# Changing a nanobody against diamine N-acetyltransferase

Target, diamine N-acetyltransferase from an Anaerolineae bacterium: MALNLGDLYTGAHVKLTAPRAEDRESLARWSHDAEFQRLLFMNFVRPQPPDFFQLPKEEDNLKYIVFHLRTVSEEKFIGFANLWGFNWSSQSCMLAIGIGEPDFRGRGYGTEGLDLLVSYAFRELNMHRVGLVVFAFNERALHVYERYGFVHEGRIREGNYRDGSYFDVIQMGILRPEWEHRSKNG

Starting nanobody (numbered sequentially along the chain, like the target): QVQLVESGGGLVQPGGSLRLSCAASGSISGFNSVGWYRQAPGEQRESVASMIGEFNIEYADSVKGRFTISRDNAKNTVALQMNSLKPEDTAVYYCHALTGVFGIFLEYWGQGTQVTVSS

In silico complex, binder last:
Amino acid sequence: MALNLGDLYTGAHVKLTAPRAEDRESLARWSHDAEFQRLLFMNFVRPQPPDFFQLPKEEDNLKYIVFHLRTVSEEKFIGFANLWGFNWSSQSCMLAIGIGEPDFRGRGYGTEGLDLLVSYAFRELNMHRVGLVVFAFNERALHVYERYGFVHEGRIREGNYRDGSYFDVIQMGILRPEWEHRSKNG
Amino acid sequence: QVQLVESGGGLVQPGGSLRLSCAASGSISGFNSVGWYRQAPGEQRESVASMIGEFNIEYADSVKGRFTISRDNAKNTVALQMNSLKPEDTAVYYCHALTGVFGIFLEYWGQGTQVTVSS
């Protein structure tokens, strides 16, 4: 079969790129957005200085793979997309993705970034399965994942505690055959 | 920031058992993964057992069937039950946690607890 010539890193409006040192300023700014942090981070949140955010170490490249999302048109750093939790023998991993720039949220950039990230996991890394966790109260992200083709696989009751209340955590996954079927139709 | 403290190490005869425990200052369920690594003198640190997310558990081939990782949410601890211990299991055992912050993954390590299996 011929090699798939579709661009691995670049979509219509957003692309997967390597982290850059200057990105730390944006990451620090996003860390001051508590609402954003609480949608994505399971443990307690706090503002962080730029020096807190270090580039990925070469020795960790098989433990997690980090991409920074940039716009195609202006090379603007707008979000992150990473793979973690690799089980190489079972060909499975987890993902995390977020749009940190407020003006770029809810406008399709996250969905496009998700497609690039999931496609990378299946095409380049030969994964069989990609999983994720998302808070039950994060309805926007749930809908994005469901529409993409992620399947609900579990609900961790009261897995997160914030503001005196416990919240459930939803587990989802997508399998390679499901992704292949989706890609042929899309 | 996050602190991990191991306990339960010691000296044991071959074939014996030990139970390691790791206490965390943050919620155990809040990490992307938690688990155990070990390092024998002169060797590289190696993964022993990990809980990845809430349902995925991995073991090193050398410990499968003998070691069991578990979580106790009431005590906010992760435990490693080690049965049928062998001299080759002698090492310092480290609690490990992985957490993500905006696409940057941070690792947290305990100070380690010595396990010695005398032959």
């Amino acid at each position: 079969m011929a090699l798939n010539l579709g661009d691995l890193y670049t979509g219509a409006h957003v692309k997967l790129t390597a982290p850059r040192a200057e990105d730390r300023e944006s990451l620090a700014r996003w860390s001051h957005d508590a609402e954003f942090q609480r949608l994505l981070f399971m443990n307690f949140v706090r503002p962080q200085p730029p020096d807190f955010f270090q580039l990925p170490k070469e020795e960790d490249n098989l433990k997690y793979i980090v991409f920074h999302l940039r716009t195609v048109s202006e090379e603007k750093f707008i979000g992150f997309a990473n793979l973690w939790g690799f089980n190489w023998s079972s060909q499975s991993c987890m993902l995390a993705i977020g749009i940190g720039e407020p003006d770029f949220r809810g406008r399709g950039y996250g969905t496009e970034g998700l497609d690039l990230l999931v496609s990378y996991a299946f095409r380049e890394l030969n994964m069989h399965r990609v999983g994720l966790v998302v808070f039950a109260f994060n309805e926007r992200a749930l809908h994005v994942y469901e529409r993409y083709g992620f399947v609900h696989e579990g609900r961790i009751r009261e897995g997160n505690y914030r503001d005196g209340s416990y919240f459930d955590v939803i587990q989802m996954g997508i399998l390679r055959p499901e992704w292949e079927h989706r890609s042929k139709n899309g | 920031q996050v602190q991990l403290v191991e306990s339960g190490g010691g000296l044991v005869q071959p074939g014996g058992s030990l139970r390691l425990s790791c206490a965390a200052s943050g919620s155990i369920s809040g990490f992307n993964s938690v688990g155990w690594y070990r390092q024998a003198p002169g060797e590289q640190r190696e993964s022993v057992a990990s809980m990845i997310g809430e349902f995925n558990i991995e073991y090193a081939d050398s410990v499968k069937g003998r070691f069991t990782i578990s979580r106790d949410n009431a005590k906010n601890t992760v435990a490693l039950q080690m049965n049928s211990l062998k001299p080759e299991d002698t090492a310092v055992y480290y609690c490990h946690a992985l957490t993500g912050v905006f696409g940057i993954f941070l690792e947290y390590w305990g100070q380690g607890t010595q396990v010695t299996v005398s032959s």

Nobody measured binding here; every structure and outcome below came from computational prediction.

## Step 1: G30S

G30S: a worse binder, by prediction. In CDR1, G30 had only grazed the target's M42 and N43. The serine version could not be docked reliably, so no new contacts explained the drop. The loop may have needed glycine's backbone freedom.

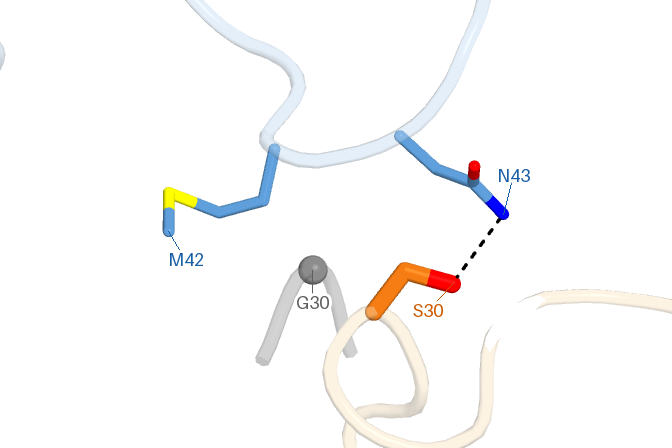
G30S near the target's M42 and N43, with the old side chain gray, the new one orange and target residues blue. Dashes in these pictures mark polar contacts in a single prediction; some don't hold up in repeat predictions, and the text doesn't count them.

## Step 2: L98P

When L98P went into CDR3, predicted affinity fell. The leucine had rested against the target's Y64, while the proline version gave no trustworthy complex. Proline restricts the backbone and lacks an amide hydrogen, which could have distorted the base of the loop.

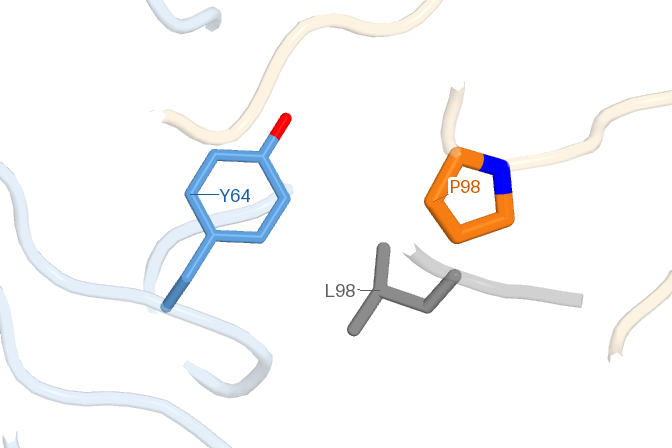
L98P beside the target's Y64.

## Step 3: E54Q and N56R

Relative to the running best, predicted affinity increased following E54Q and N56R in CDR2. Glutamine kept the contact with the target's I156 and added V133, a nonpolar patch that plausibly preferred a neutral neighbor. Asparagine had hardly reached the target's S92, whereas the longer arginine hydrogen-bonded to it and to the G85 backbone. Either change could have been responsible, and both were carried forward.

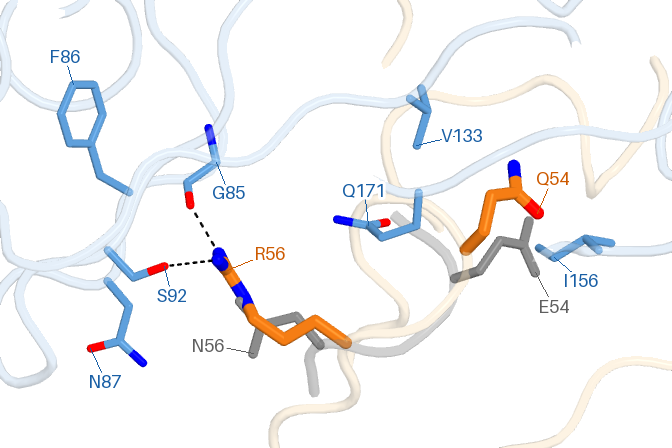
E54Q and N56R with target residues including G85, S92, V133 and I156.

## Step 4: F102L

F102L: a better predicted binder, and the new running best. This CDR3 side chain sat in a largely hydrophobic pocket formed by the target's L27, W30, S31, F36, F53 and F80. Leucine kept those contacts and gave up Q37, while the binder's I104 gained a contact with the target's L27. The smaller residue probably fitted more comfortably.

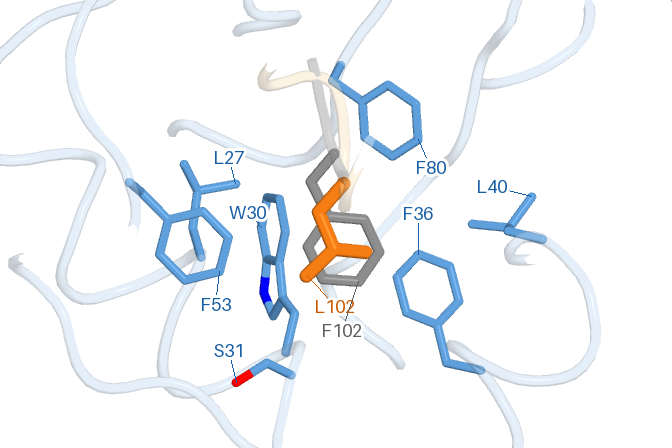
F102L among target residues including L27, W30, F36, F53 and F80.

## Step 5: T99E and L106Y

With T99E and L106Y in CDR3, predicted affinity rose. Threonine had only brushed the target's F41, but glutamate hydrogen-bonded to its N43. Tyrosine kept leucine's packing on the target's F52, extended it to the target's Q54, and hydrogen-bonded to the backbone of both. The added polar contacts may have helped, and the pair was kept.

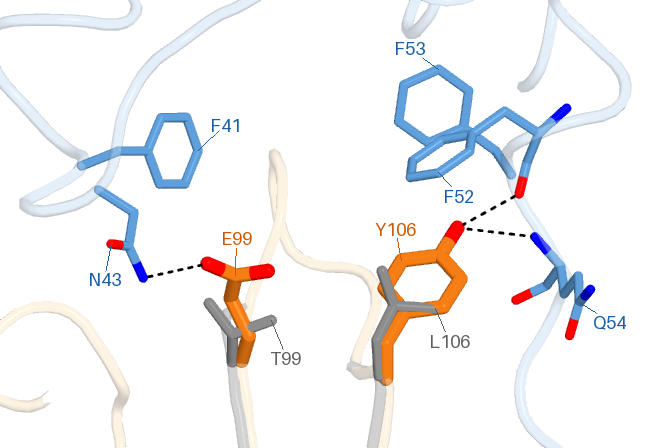
L106Y and T99E with the target's F41, N43, F52, F53 and Q54.

## Step 6: Q54W, I104N, F105M and Y106W

Computed affinity decreased following Q54W, I104N, F105M and Y106W. The tryptophan in CDR2 reached beyond the target's I156 to M42, V133, G159 and V169. In CDR3, however, N104 traded packing on the target's L27 for a hydrogen bond, M105 lost the target's V66 and N82, and W106 lacked tyrosine's hydrogen bonds. Those losses may have outweighed the gain, and the running best stood.

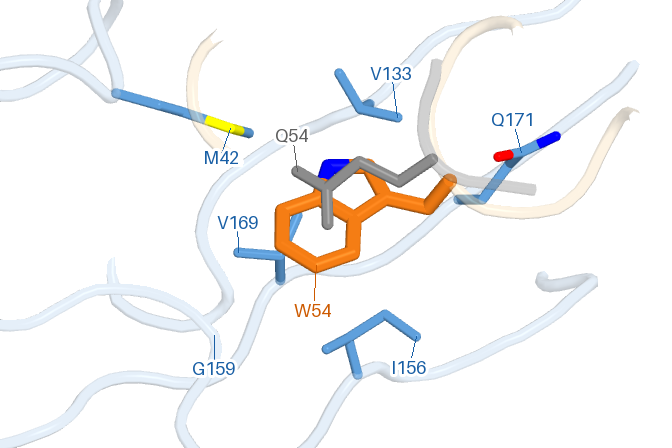
Q54W with target residues including M42, V133, I156 and V169.

## Step 7: N32A, F55V, G100M and I104L

N32A, F55V, G100M and I104L: a better binder in the prediction. Glycine had scarcely met the target's F41, whereas methionine packed on its W84 and A96, plausibly filling empty space. A32 stayed against the target's W84. V55 covered less than phenylalanine had but kept the target's V133, I156 and Q171, and L104 held the target's F53 while swapping L27 for P56.

The binder's G30 and G103 also gained backbone hydrogen bonds to the target's N43 and N82, respectively, though E99 lost its bond. No single change could be credited, and all four went forward.

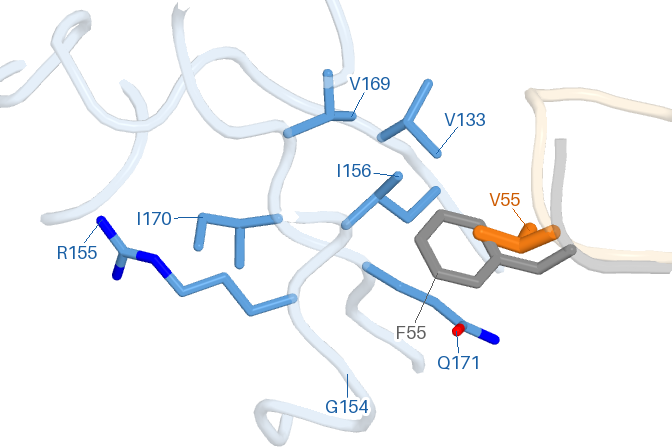
F55V with target residues including V133, G154, I156 and Q171.

## Step 8: L98Q

When L98Q went in, predicted affinity held, and the running best kept its leucine. Glutamine made only marginal contact with the target's Y64, while hydrogen bonds around the target's M42 and N43 rearranged. Leucine's packing thus looked dispensable, suggesting that proline's trouble in step 2 lay in the backbone.

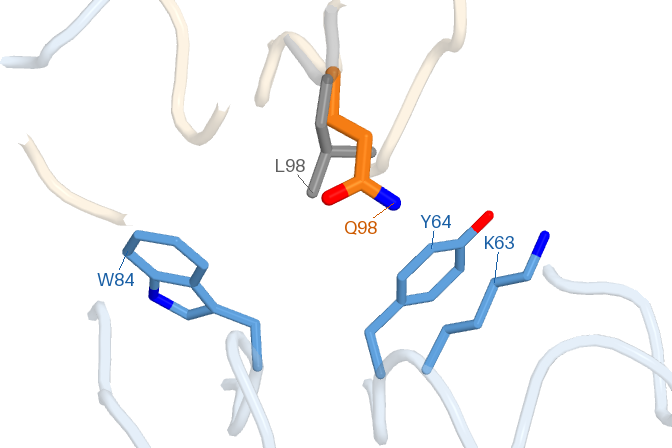
L98Q with the target's K63, Y64 and W84.

## Step 9: G26K, S29H, V55Y and R56Y

Against the running best, modelled affinity decreased following G26K, S29H, V55Y and R56Y. In CDR1, K26 placed a positive charge near the target's R46, and H29 lost serine's bond to the target's N160 while gaining one to N43. In CDR2, Y55 kept only the target's I156, and Y56 exchanged arginine's hydrogen bonds for packing on the target's M94 and Q171. Repulsion and lost bonds were both plausible causes, and the set was dropped.

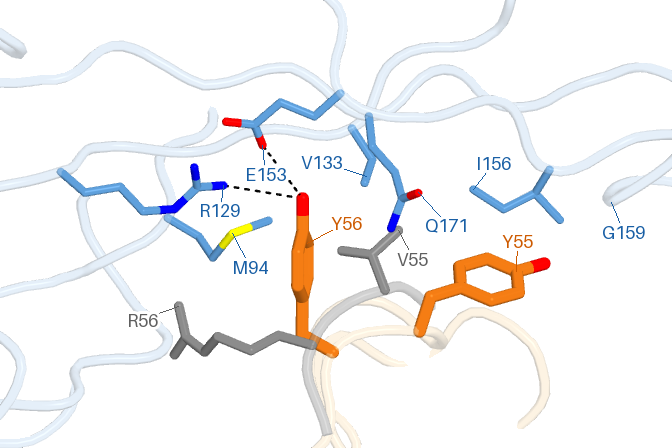
R56Y and V55Y with target residues including M94, V133, I156 and Q171.

## Step 10: S29D

S29D: essentially no change in predicted binding, so serine stayed. It had hydrogen-bonded to the target's N160 and G159 backbone, whereas aspartate only skimmed the target's F41 and G159. Those bonds apparently contributed little, perhaps because water could replace them.

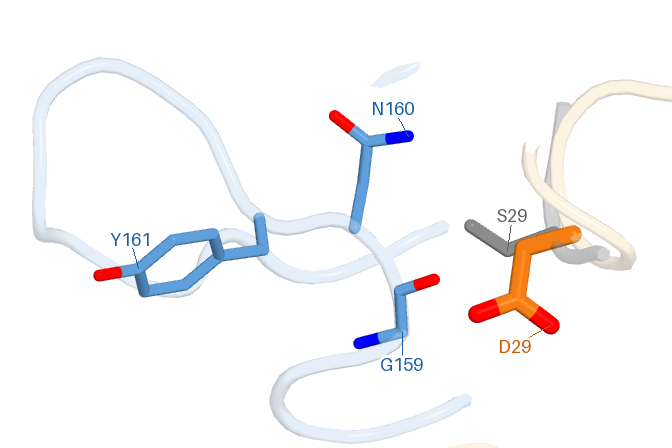
S29D near the target's G159, N160 and Y161.

## Step 11: R56K and L102Y

With R56K and L102Y in the binder, predicted affinity fell sharply, and neither was kept. Lysine lost arginine's bonds to the target's G85 and S92 and hardly reached N87. Tyrosine touched more of the target's pocket than leucine had, adding L40, F41 and F80 and hydrogen-bonding to the W30 and S31 backbone. Lost bonds or crowding could have been to blame, but this step could not separate them.

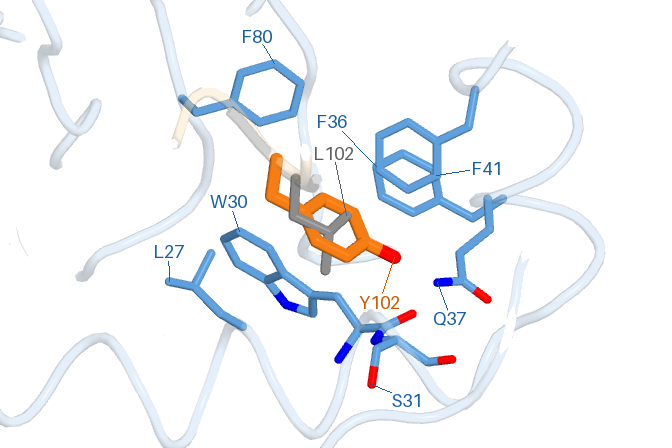
L102Y among target residues including W30, S31, F41 and F80.

## Step 12: F31P, L98V, L102R and G103L

Predicted affinity decreased steeply following F31P, L98V, L102R and G103L, leaving the running best in place. The original residues had engaged the target's N43, Y64, hydrophobic pocket and N82, respectively. No dependable complex emerged for comparison. Burying arginine's charge was one suspect, as was restricting the loops with proline or by removing glycine.

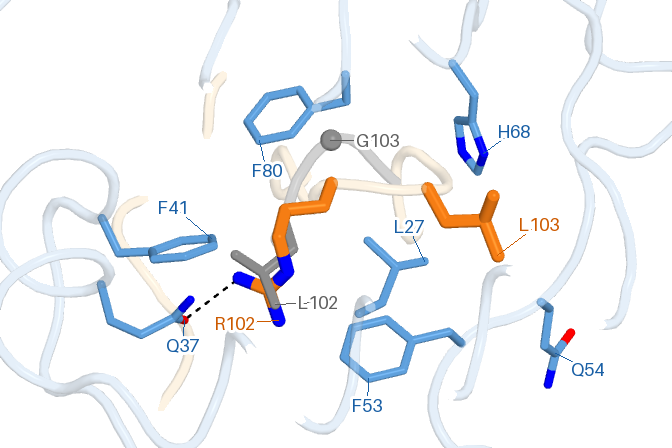
L102R and G103L with target residues including L27, F53, H68 and F80.

## Step 13: I52V and V55M

I52V and V55M: about the same predicted binding, so neither was adopted. Like isoleucine, V52 lay against the target's W84. M55 kept the target's I156 and Q171 and exchanged V133 for G154. These CDR2 positions seemed to tolerate modest swaps among nonpolar side chains.

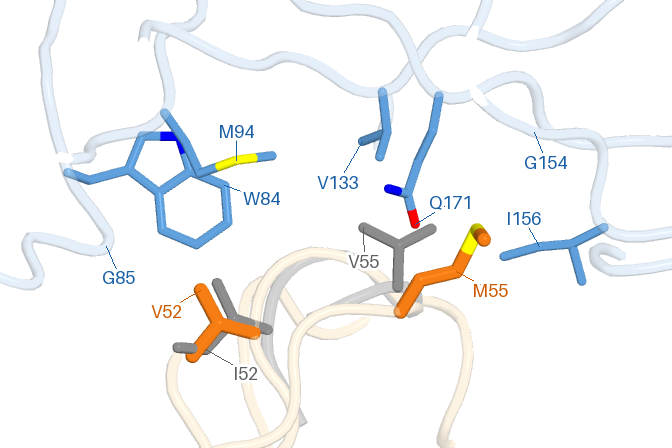
V55M and I52V with target residues including W84, G154, I156 and Q171.

## Step 14: Q54E and Y106P

When Q54E and Y106P went in, computed affinity fell, and both were discarded. Glutamate still touched the target's I156 but lost F41 and the bond to the G159 backbone. That fitted the chemistry, since glutamine's amide can donate a hydrogen bond and a carboxylate cannot. Proline kept only the target's F52, without tyrosine's bonds. A new salt bridge from the binder's E99 to the target's R46 evidently did not compensate.

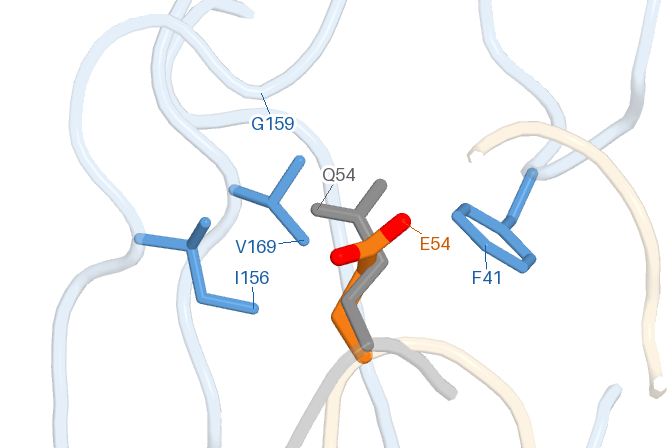
Q54E with the target's F41, I156, G159 and V169.

## Step 15: V101P

Compared with the running best, predicted affinity decreased following V101P, so valine stayed. It had packed on the target's M42 and F52, while proline packed on F41 and F52. That small shift did not explain the result, though proline may have strained CDR3 beside its pocket residue.

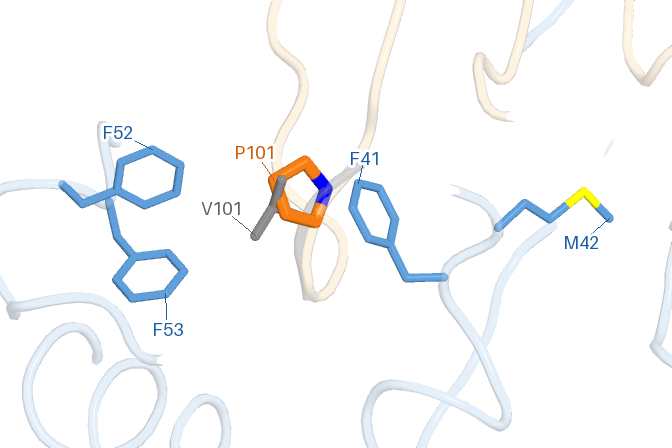
V101P with the target's F41, M42, F52 and F53.

## Step 16: L102Y

L102Y: a far worse predicted binder, and not kept. Tyrosine again touched more target residues than leucine and bonded to the target's W30 and S31 backbone, while the binder's G30 lost its bond to the target's N43. This change alone was therefore enough to produce a drop like that of step 11. The contacts did not explain its size, but a bulky ring with a buried hydroxyl may have overfilled the pocket.

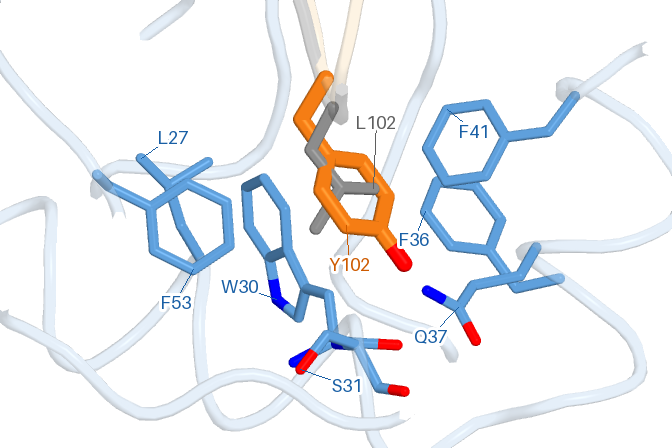
L102Y among target residues including L27, W30, S31, F36 and F53.

## The overall best design

The best design came from step 7 and carried N32A, E54Q, F55V, N56R, T99E, G100M, F102L, I104L and L106Y. It was predicted to bind far better than the start, with a confidently modelled interface.

Final sequence: QVQLVESGGGLVQPGGSLRLSCAASGSISGFASVGWYRQAPGEQRESVASMIGQVRIEYADSVKGRFTISRDNAKNTVALQMNSLKPEDTAVYYCHALEMVLGLFYEYWGQGTQVTVSS

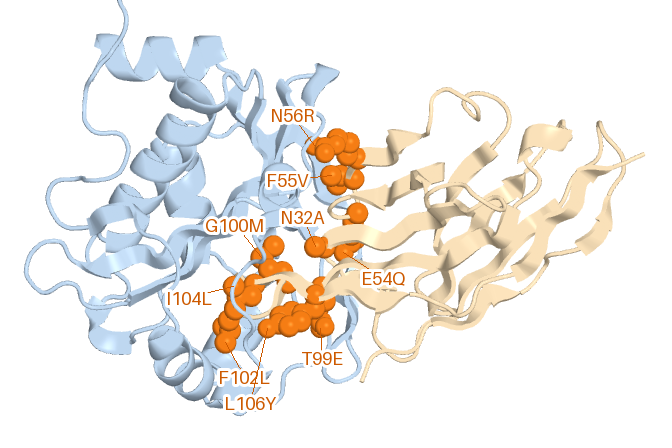
The final complex, with the target pale blue, the binder pale orange and side chains that differ from the start as orange spheres.

## What this target wants from a binder

The predictions favored a largely hydrophobic CDR3. The clearest preference was at binder position 102, in the pocket lined by the target's L27, W30, F36 and F53, where leucine beat phenylalanine and tyrosine did much worse. Around it, the binder's M100 and F105 covered the target's W84, V101 and L104 met the target's F52 and F53, and Y106 combined packing with hydrogen bonds.

In CDR2, the favored design had a neutral hydrogen-bond donor at 54, a modest nonpolar residue at 55 against the target's I156, and arginine at 56 reaching the target's G85 and S92. These preferences, like those at 100 and 104–106, came from combined changes and were less certain. Binder positions 29 and 98 each tolerated a polar replacement.

The predictions argued against proline at binder positions 98 and 101, replacing G30 with serine, and bulky or polar residues at 102, even when they added contacts.